A nanobody against a bacterial acyl carrier protein

The surface we are looking at is a mostly helical patch on a bacterial acyl carrier protein. Hydrophobic side chains, phenylalanines among them, lie beside a serine, with aspartates and arginines close by. Our binder, a nanobody, starts out covering this patch with its CDR1 and CDR2 loops.

Here is the target: MSTSDTVRSILVSKVYVEVPINEMDDDAGLRDDFGVDSLGFVELRAQLEDTFGIEIEDDDFNADNFSTIANIVGYVDRVKNGDAVGAPSTAQNT

And here is the starting nanobody: QVQLVESGGGLVQVGGSLRLSCVVSGSDVRLLIIGWYRQAPGKRREMVADILMDWFEDYAGSVKGRFTISRDNAKKTSYLQMNNVKPEDTGVYYCRLLSRGIYWGQGTQVTVSS

Predicted structure:
């Protein structure tokens, strides 16, 4: 399952976006086109961390990385390719 | 100990403006979502606006275009600028912080008079 397919699954099953997966344009806005609100973005961050085994820093939790599916996929792929930490459960976010 | 203190409430005439402030105090507090909620007598507390970190603002439909939320991270303060107020804006306004937990202020009264 591609990063993109996984992100779409999270949006439907964990964030409860009502747009069908096959209608989710990669460049559509999560806020304006999918209706994701503040709590939805917080849940999305947590689900991405858990699913991909990554830690998303506060500085990376921003509009540039989270505005569209394409942005999220690009961010996740960059972190996975550049990070060999492999210990997502040891993250201290404080 | 995390504490939220609202200020700036009071009496305002219909069509007027008012600015509320919420100061967050406490060591090592993470300001994830700061929001403003309001409660009129006999009604449920409702979301008015919130701001996720420094990049995502959300508003109730009833206040869009009239209210603006902002935050100053250096001062750990959120502001709610209320413009063109209406009688239905009357209520107690609460600041809410989502951090490692959910924290509420004590509320500040806003009364819109004609």
């Amino acid at each position: 399952m591609s990063t993109s397919d996984t992100v779409r699954s999270i949006l439907v099953s964990k964030v409860y976006v009502e747009v069908p997966i096959n209608e989710m344009d990669d460049d559509a806005g999560l806020r304006d086109d999918f209706g994701v609100d503040s709590l939805g973005f917080v849940e999305l961050r947590a689900q991405l961390e858990d699913t991909f085994g990554i830690e998303i820093e506060d500085d990376d939790f921003n509009a540039d990385n989270f505005s569209t599916i394409a942005n999220i996929v690009g961010y996740v792929d960059r972190v996975k390719n550049g990070d060999a930490v492999g210990a997502p459960s040891t993250a201290q976010n404080t | 100990q995390v504490q939220l203190v609202e200020s700036g409430g009071g009496l305002v005439q219909v069509g007027g403006s008012l600015r509320l402030s919420c100061v967050v105090s406490g060591s090592d507090v993470r300001l994830l979502i700061i929001g403003w909620y309001r409660q009129a007598p006999g009604k449920r507390r409702e979301m008015v606006a919130d701001i996720l970190m420094d990049w995502f603002e959300d508003y109730a439909g009833s206040v869009k275009g009239r209210f603006t939320i902002s935050r100053d991270n250096a001062k750990k303060t959120s502001y709610l600028q209320m413009n063109n107020v209406k009688p239905e804006d009357t209520g107690v306004y609460y600041c809410r912080l989502l951090s490692r937990g959910i924290y509420w202020g004590q509320g500040t009264q806003v009364t819109v008079s004609s």

Every structure and every effect on binding is a computer prediction, and none is measured. Residues are numbered sequentially along each chain, without an antibody numbering scheme. Replacements are always in the binder, and each variant is built on and compared with the working design, the best one so far.

Let's begin in CDR2, with L52F+F56L. The binder's L52 lies against target S38, F41, V42 and F61, and its F56 against target R31, D37, S38 and F41. This exchange is expected to hurt, so we keep the starting design. The nanobody shifts: F52 takes over the old partners of F56, while L56 reaches only target R31. The ring and the leucine seem not to be interchangeable, though we can't apportion the effect between them.

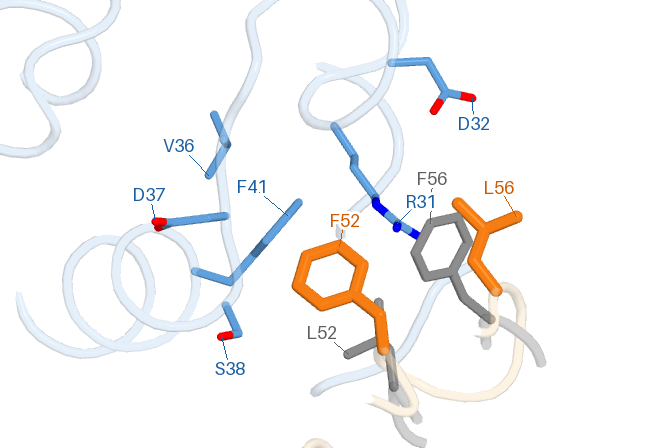
L52F+F56L near target R31, D37, S38 and F41, with the old binder laid onto the new pose, old side chains in gray, new ones in orange and target residues in blue. Only one of the repeated predictions is pictured each time, with dashes for its possible hydrogen bonds; a bond that most other predictions lack is treated as absent in the text.

Now take I33L, in CDR1, where the isoleucine touches target S38, L39 and V42. The replacement is expected to help, and it enters the working design. The leucine stays on target S38 and L39 but leaves V42. Elsewhere, binder L32 reaches target F61, binder D58 hydrogen-bonds to the backbone of target S38, and binder W55 gains target F66 while losing a hydrogen bond to the F61 backbone. Moving the side chain's branch point may let the neighboring residues settle more comfortably.

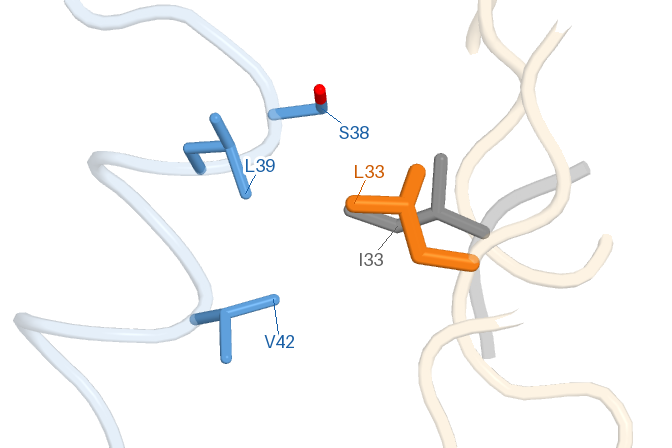
I33L beside target S38, L39 and V42.

R30T+W55I changes both loops. Binder R30 only grazes target D58, while binder W55 rests against target F41, F61, N62, A63 and F66. Together they are expected to hurt a great deal. T30 hydrogen-bonds to target D58, but I55 falls short of target A63 and F66, and binder L33 loses target L39. Lost packing is a plausible cause, although this pair alone can't tell us which replacement is responsible.

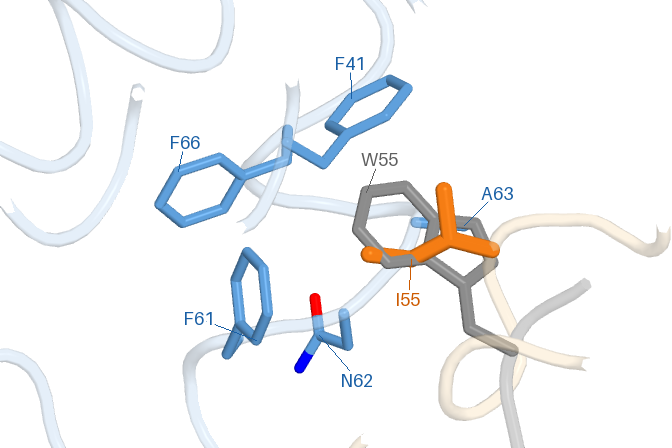
W55I with target F41, F61, N62, A63 and F66.

In W55I+E57I, the same tryptophan changes along with E57, a CDR2 residue whose backbone hydrogen-bonds to target R31. We expect this variant to hurt badly. The backbone bond survives, and I55 again touches target F41, F61 and N62 without reaching A63 or F66. Binder D54 picks up a hydrogen bond to the backbone of target A63, apparently too little to compensate. Suspicion falls on the replacement these two variants share.

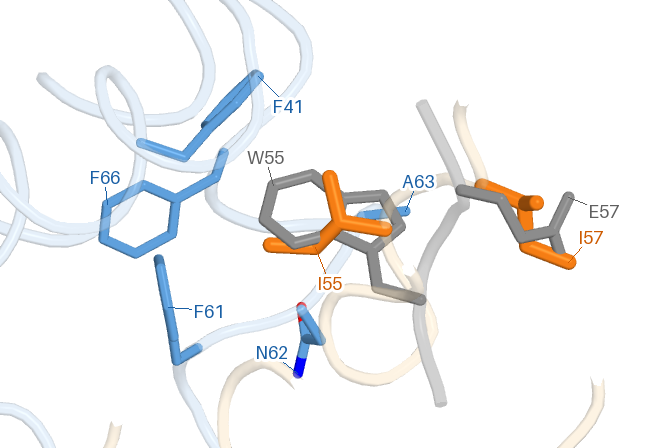
W55I+E57I, shown with target F41, F61, N62, A63 and F66.

What about W55I alone, at the position that spans the target's F41, F61 and F66? It is expected to hurt severely. No reliable pose emerges, so we have no new contacts to read. Still, this replacement is enough by itself for a large predicted loss, probably because a small, branched side chain cannot cover the aromatic surface that a broad indole ring does.

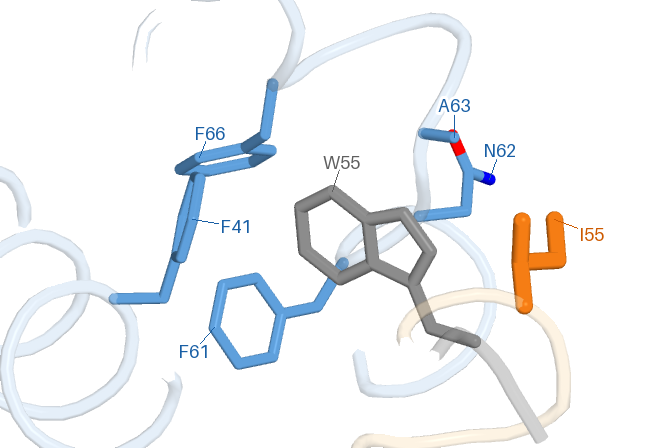
The site of W55I, with target F41, F61, N62, A63 and F66.

E57I also gets a turn alone, changing the residue whose backbone bonds to target R31. This is expected to hurt. I57 keeps that bond, so the contacts don't explain the result. One possibility is that the glutamate's negative charge is useful at a distance from the arginine.

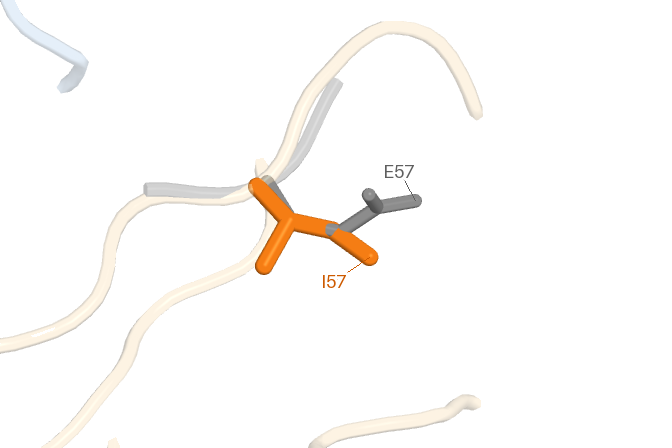
E57I, with no target residue close enough to be drawn.

Consider L52V+F56I. In the working design, L52 touches target S38 and F61, and F56 covers target R31, D37, S38 and F41. The pair is expected to hurt greatly. The model cannot place this nanobody with confidence. Both new side chains are smaller and branch close to the backbone, so they may fill the space around target S38 poorly.

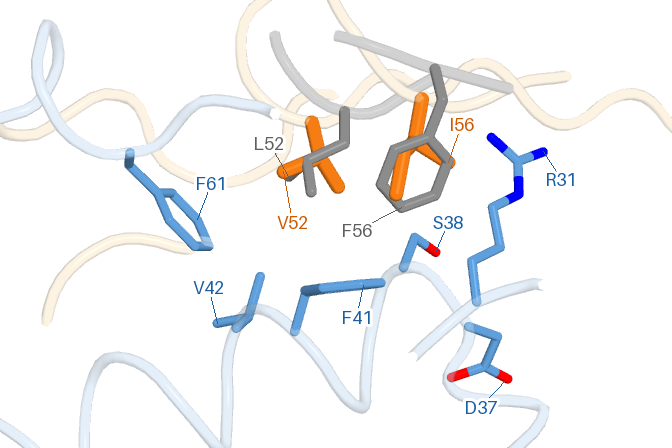
L52V+F56I with target R31, D37, S38, F41, V42 and F61.

Back in CDR1, R30T alone replaces the arginine that skims target D58. It is expected to make little difference, and we keep R30. The threonine sits against target D58 and hydrogen-bonds to it, perhaps gaining no more than it gives up in bonds to water. This also points to W55I as the trouble in R30T+W55I.

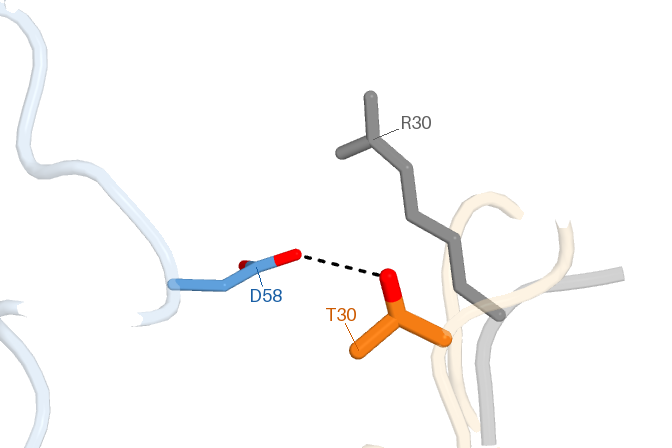
R30T next to target D58.

D28G+I102D pairs a CDR1 position with one in CDR3, and neither old residue has a lasting contact with the target. The combination is expected to help, so both replacements join I33L in the working design. The new residues make no steady contact either, which leaves the gain unexplained by the interface. Glycine might ease the loop's shape, or aspartate might suit an exposed site, but we can't credit either separately.

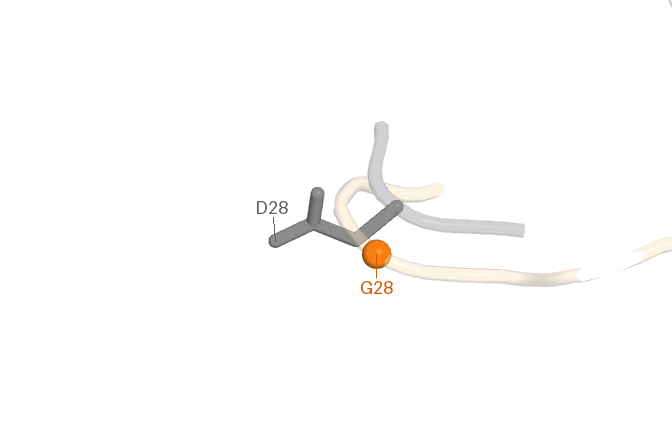
D28G, with no target residue near enough to appear.

With D50E+F56L we return to CDR2. Binder D50 hydrogen-bonds to target S38, and binder F56 leans on target R31, S38 and F41. This variant is expected to hurt substantially. L56 keeps the ring's partners, but E50 loses the hydrogen bond and only brushes target S38 and L39. An extra methylene may carry the carboxylate out of position, though losing the ring could matter too.

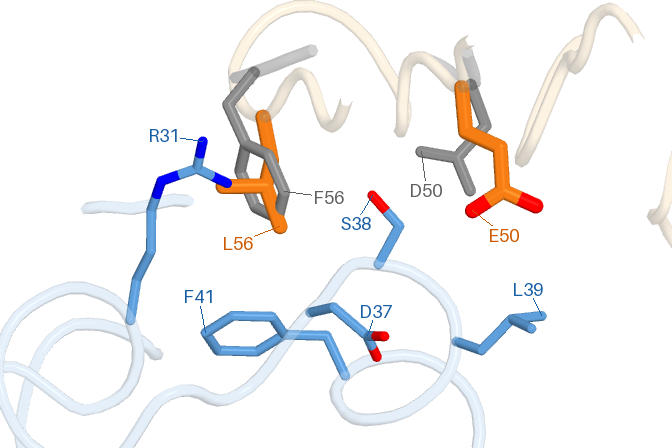
D50E+F56L among target R31, D37, S38, L39 and F41.

L32I alters a CDR1 leucine that rests on target F61. We expect it to help, and we carry it forward. The isoleucine holds on to target F61 and also meets target D58. Since size and hydrophobicity hardly change, the likely advantage is a shape that fits this spot more closely.

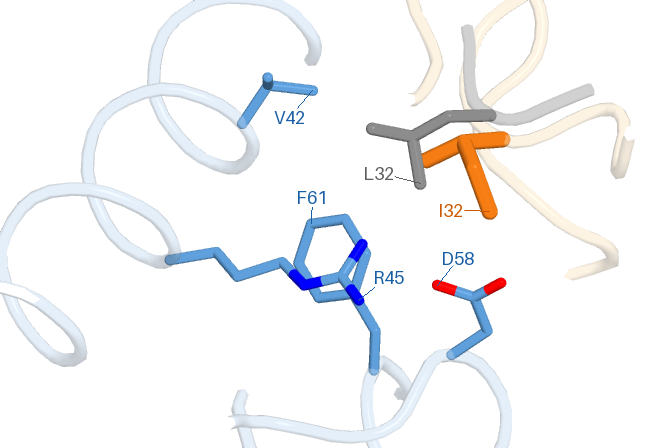
L32I facing target V42, R45, D58 and F61.

Next comes F56G+D102E. The phenylalanine contacts target R31, S38 and F41, while binder D102 has no regular partner. These replacements are expected to hurt. G56 scarcely reaches the target, and E102 remains unengaged. The hydrogen bonds from binder D50 to target S38 and from binder E57 to target R31 disappear, although binder D58 gains one to S38. That suggests the ring helps position its neighbors, but the variant doesn't isolate it.

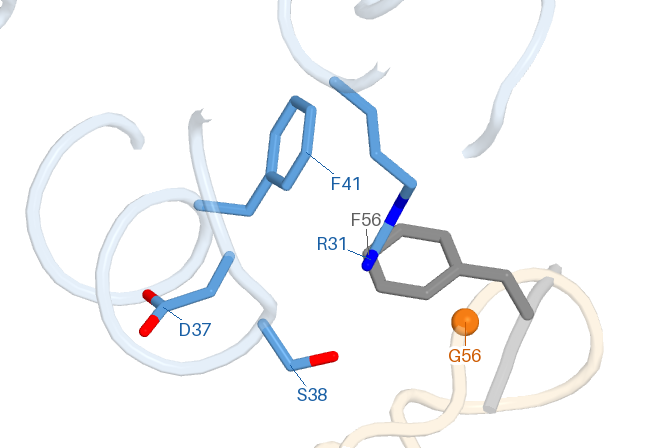
F56G with target R31, D37, S38 and F41.

L33K+D50E changes the leucine lying across target S38, L39 and V42, together with the aspartate that bonds to target S38. They are expected to hurt a lot. There is no trustworthy pose to inspect. A lysine would bring charge onto a hydrophobic surface, and D50E has already appeared in another large predicted loss, so either or both could be responsible.

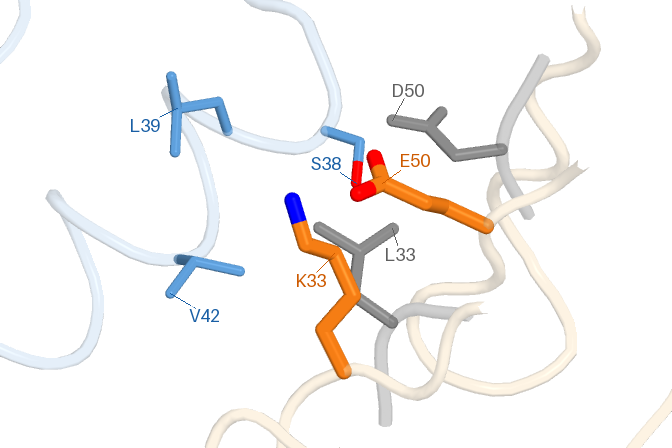
The sites of L33K+D50E, with target S38, L39 and V42.

For R30N+D50Q, note that binder R30 now lies against target D58 and forms a salt bridge with target D59, while binder D50 bonds to target S38. Switching to the amides is expected to hurt. N30 hydrogen-bonds to target D58 in place of the bridge, and Q50 touches target S38 without bonding to it. Binder D58 also loses a salt bridge with target R31 and sits near the like charge of target D37. The polar network as a whole seems less well matched.

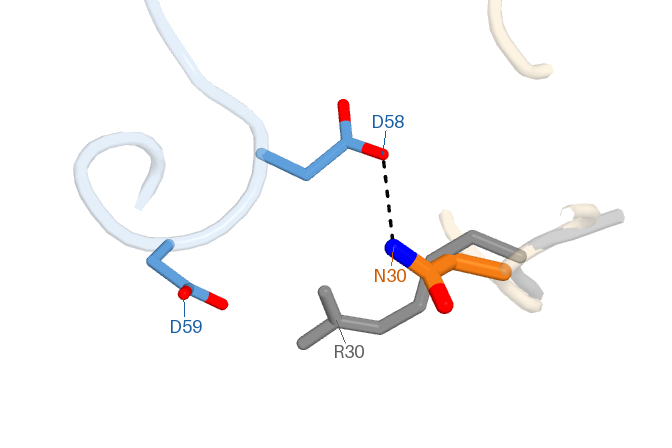
R30N beside target D58 and D59.

W55I+L98F involves the tryptophan, currently on target F41, N62, A63 and F66, and a CDR3 leucine on target V42. The variant is expected to hurt heavily. F98 adds target L39, but binder L33 loses it, and I55 once more misses target A63 and F66. W55I could account for the result, so the effect of L98F itself stays open.

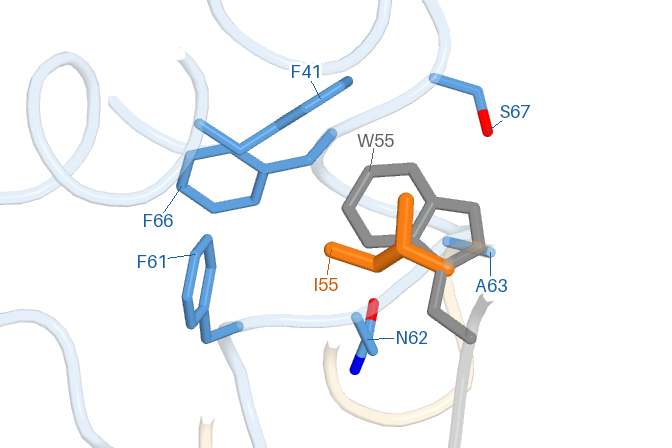
W55I against target F41, F61, N62, A63, F66 and S67.

In L33F+F56D, the outgoing leucine touches target S38, L39 and V42, and the outgoing phenylalanine touches target R31, S38 and F41. We expect this to hurt severely. Despite its size, F33 retains only target S38, and D56 trades the ring's packing for a hydrogen bond from its backbone to target R31. Thinner coverage of the hydrophobic patch is a likely reason, and both positions may contribute.

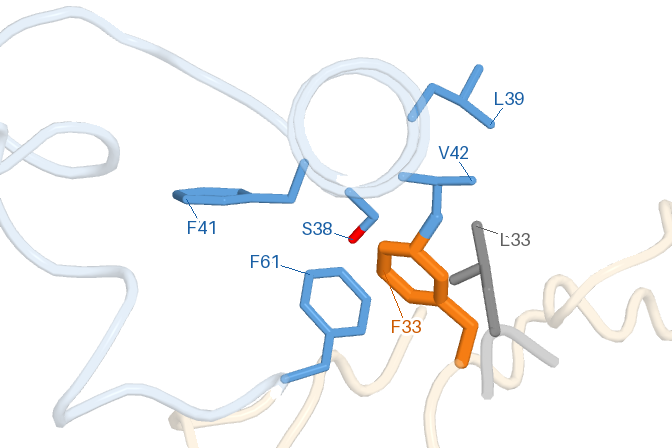
L33F near target S38, L39, F41, V42 and F61.

F56H+E57A changes the ring on target R31, S38 and F41 and the adjacent glutamate, whose backbone bonds to target R31. The pair is expected to hurt. H56 hydrogen-bonds to target R31 and keeps S38 but loses F41, while A57 makes only glancing contact with the arginine. The new polar bond apparently doesn't repay what is given up.

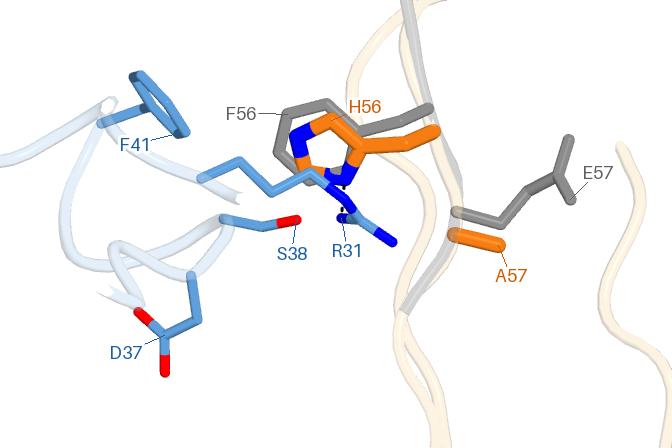
F56H+E57A with target R31, D37, S38 and F41.

That leaves D28G+L32I+I33L+I102D as the best design. Relative to the start, these replacements together are expected to help greatly, and the interface is modelled with confidence.

Here is its sequence: QVQLVESGGGLVQVGGSLRLSCVVSGSGVRLILIGWYRQAPGKRREMVADILMDWFEDYAGSVKGRFTISRDNAKKTSYLQMNNVKPEDTGVYYCRLLSRGDYWGQGTQVTVSS

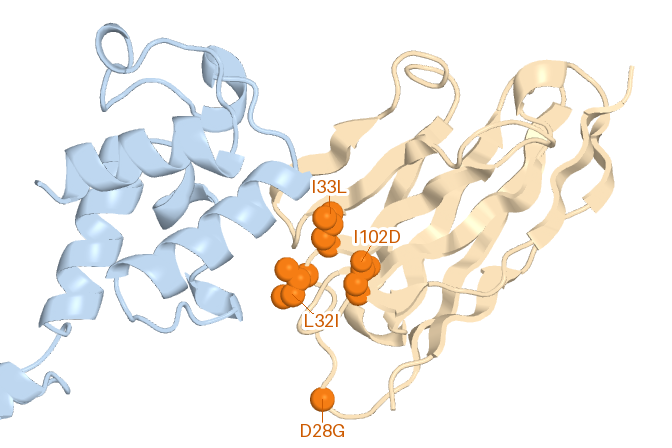
The whole final complex, with the target in pale blue, the binder in pale orange and the side chains that differ from the start as orange spheres.

So what does this target want from a binder? The predictions favor a broad aromatic side chain at binder position 55, where tryptophan covers target F41, N62, A63 and F66. They also favor keeping F56 on target R31, S38 and F41, L52 on the hydrophobic surface alongside, and the short D50 bonded to target S38, though the evidence for these three comes only from paired replacements. Glutamate is preferred at binder position 57, and in the final model binder D58 links target R31 with the backbone of S38.

In CDR1, the predictions favor aliphatic side chains of a particular shape: isoleucine at 32 against target D58 and F61, and leucine at 33 over target S38, L39 and V42. Binder position 30 accepts threonine about as well as arginine, and G28 with D102 is favored as a pair without steady target contact. The predictions argue against shrinking W55 to isoleucine, and against combinations that remove F56, lengthen or neutralize D50, or bring charge or a bulky ring to position 33.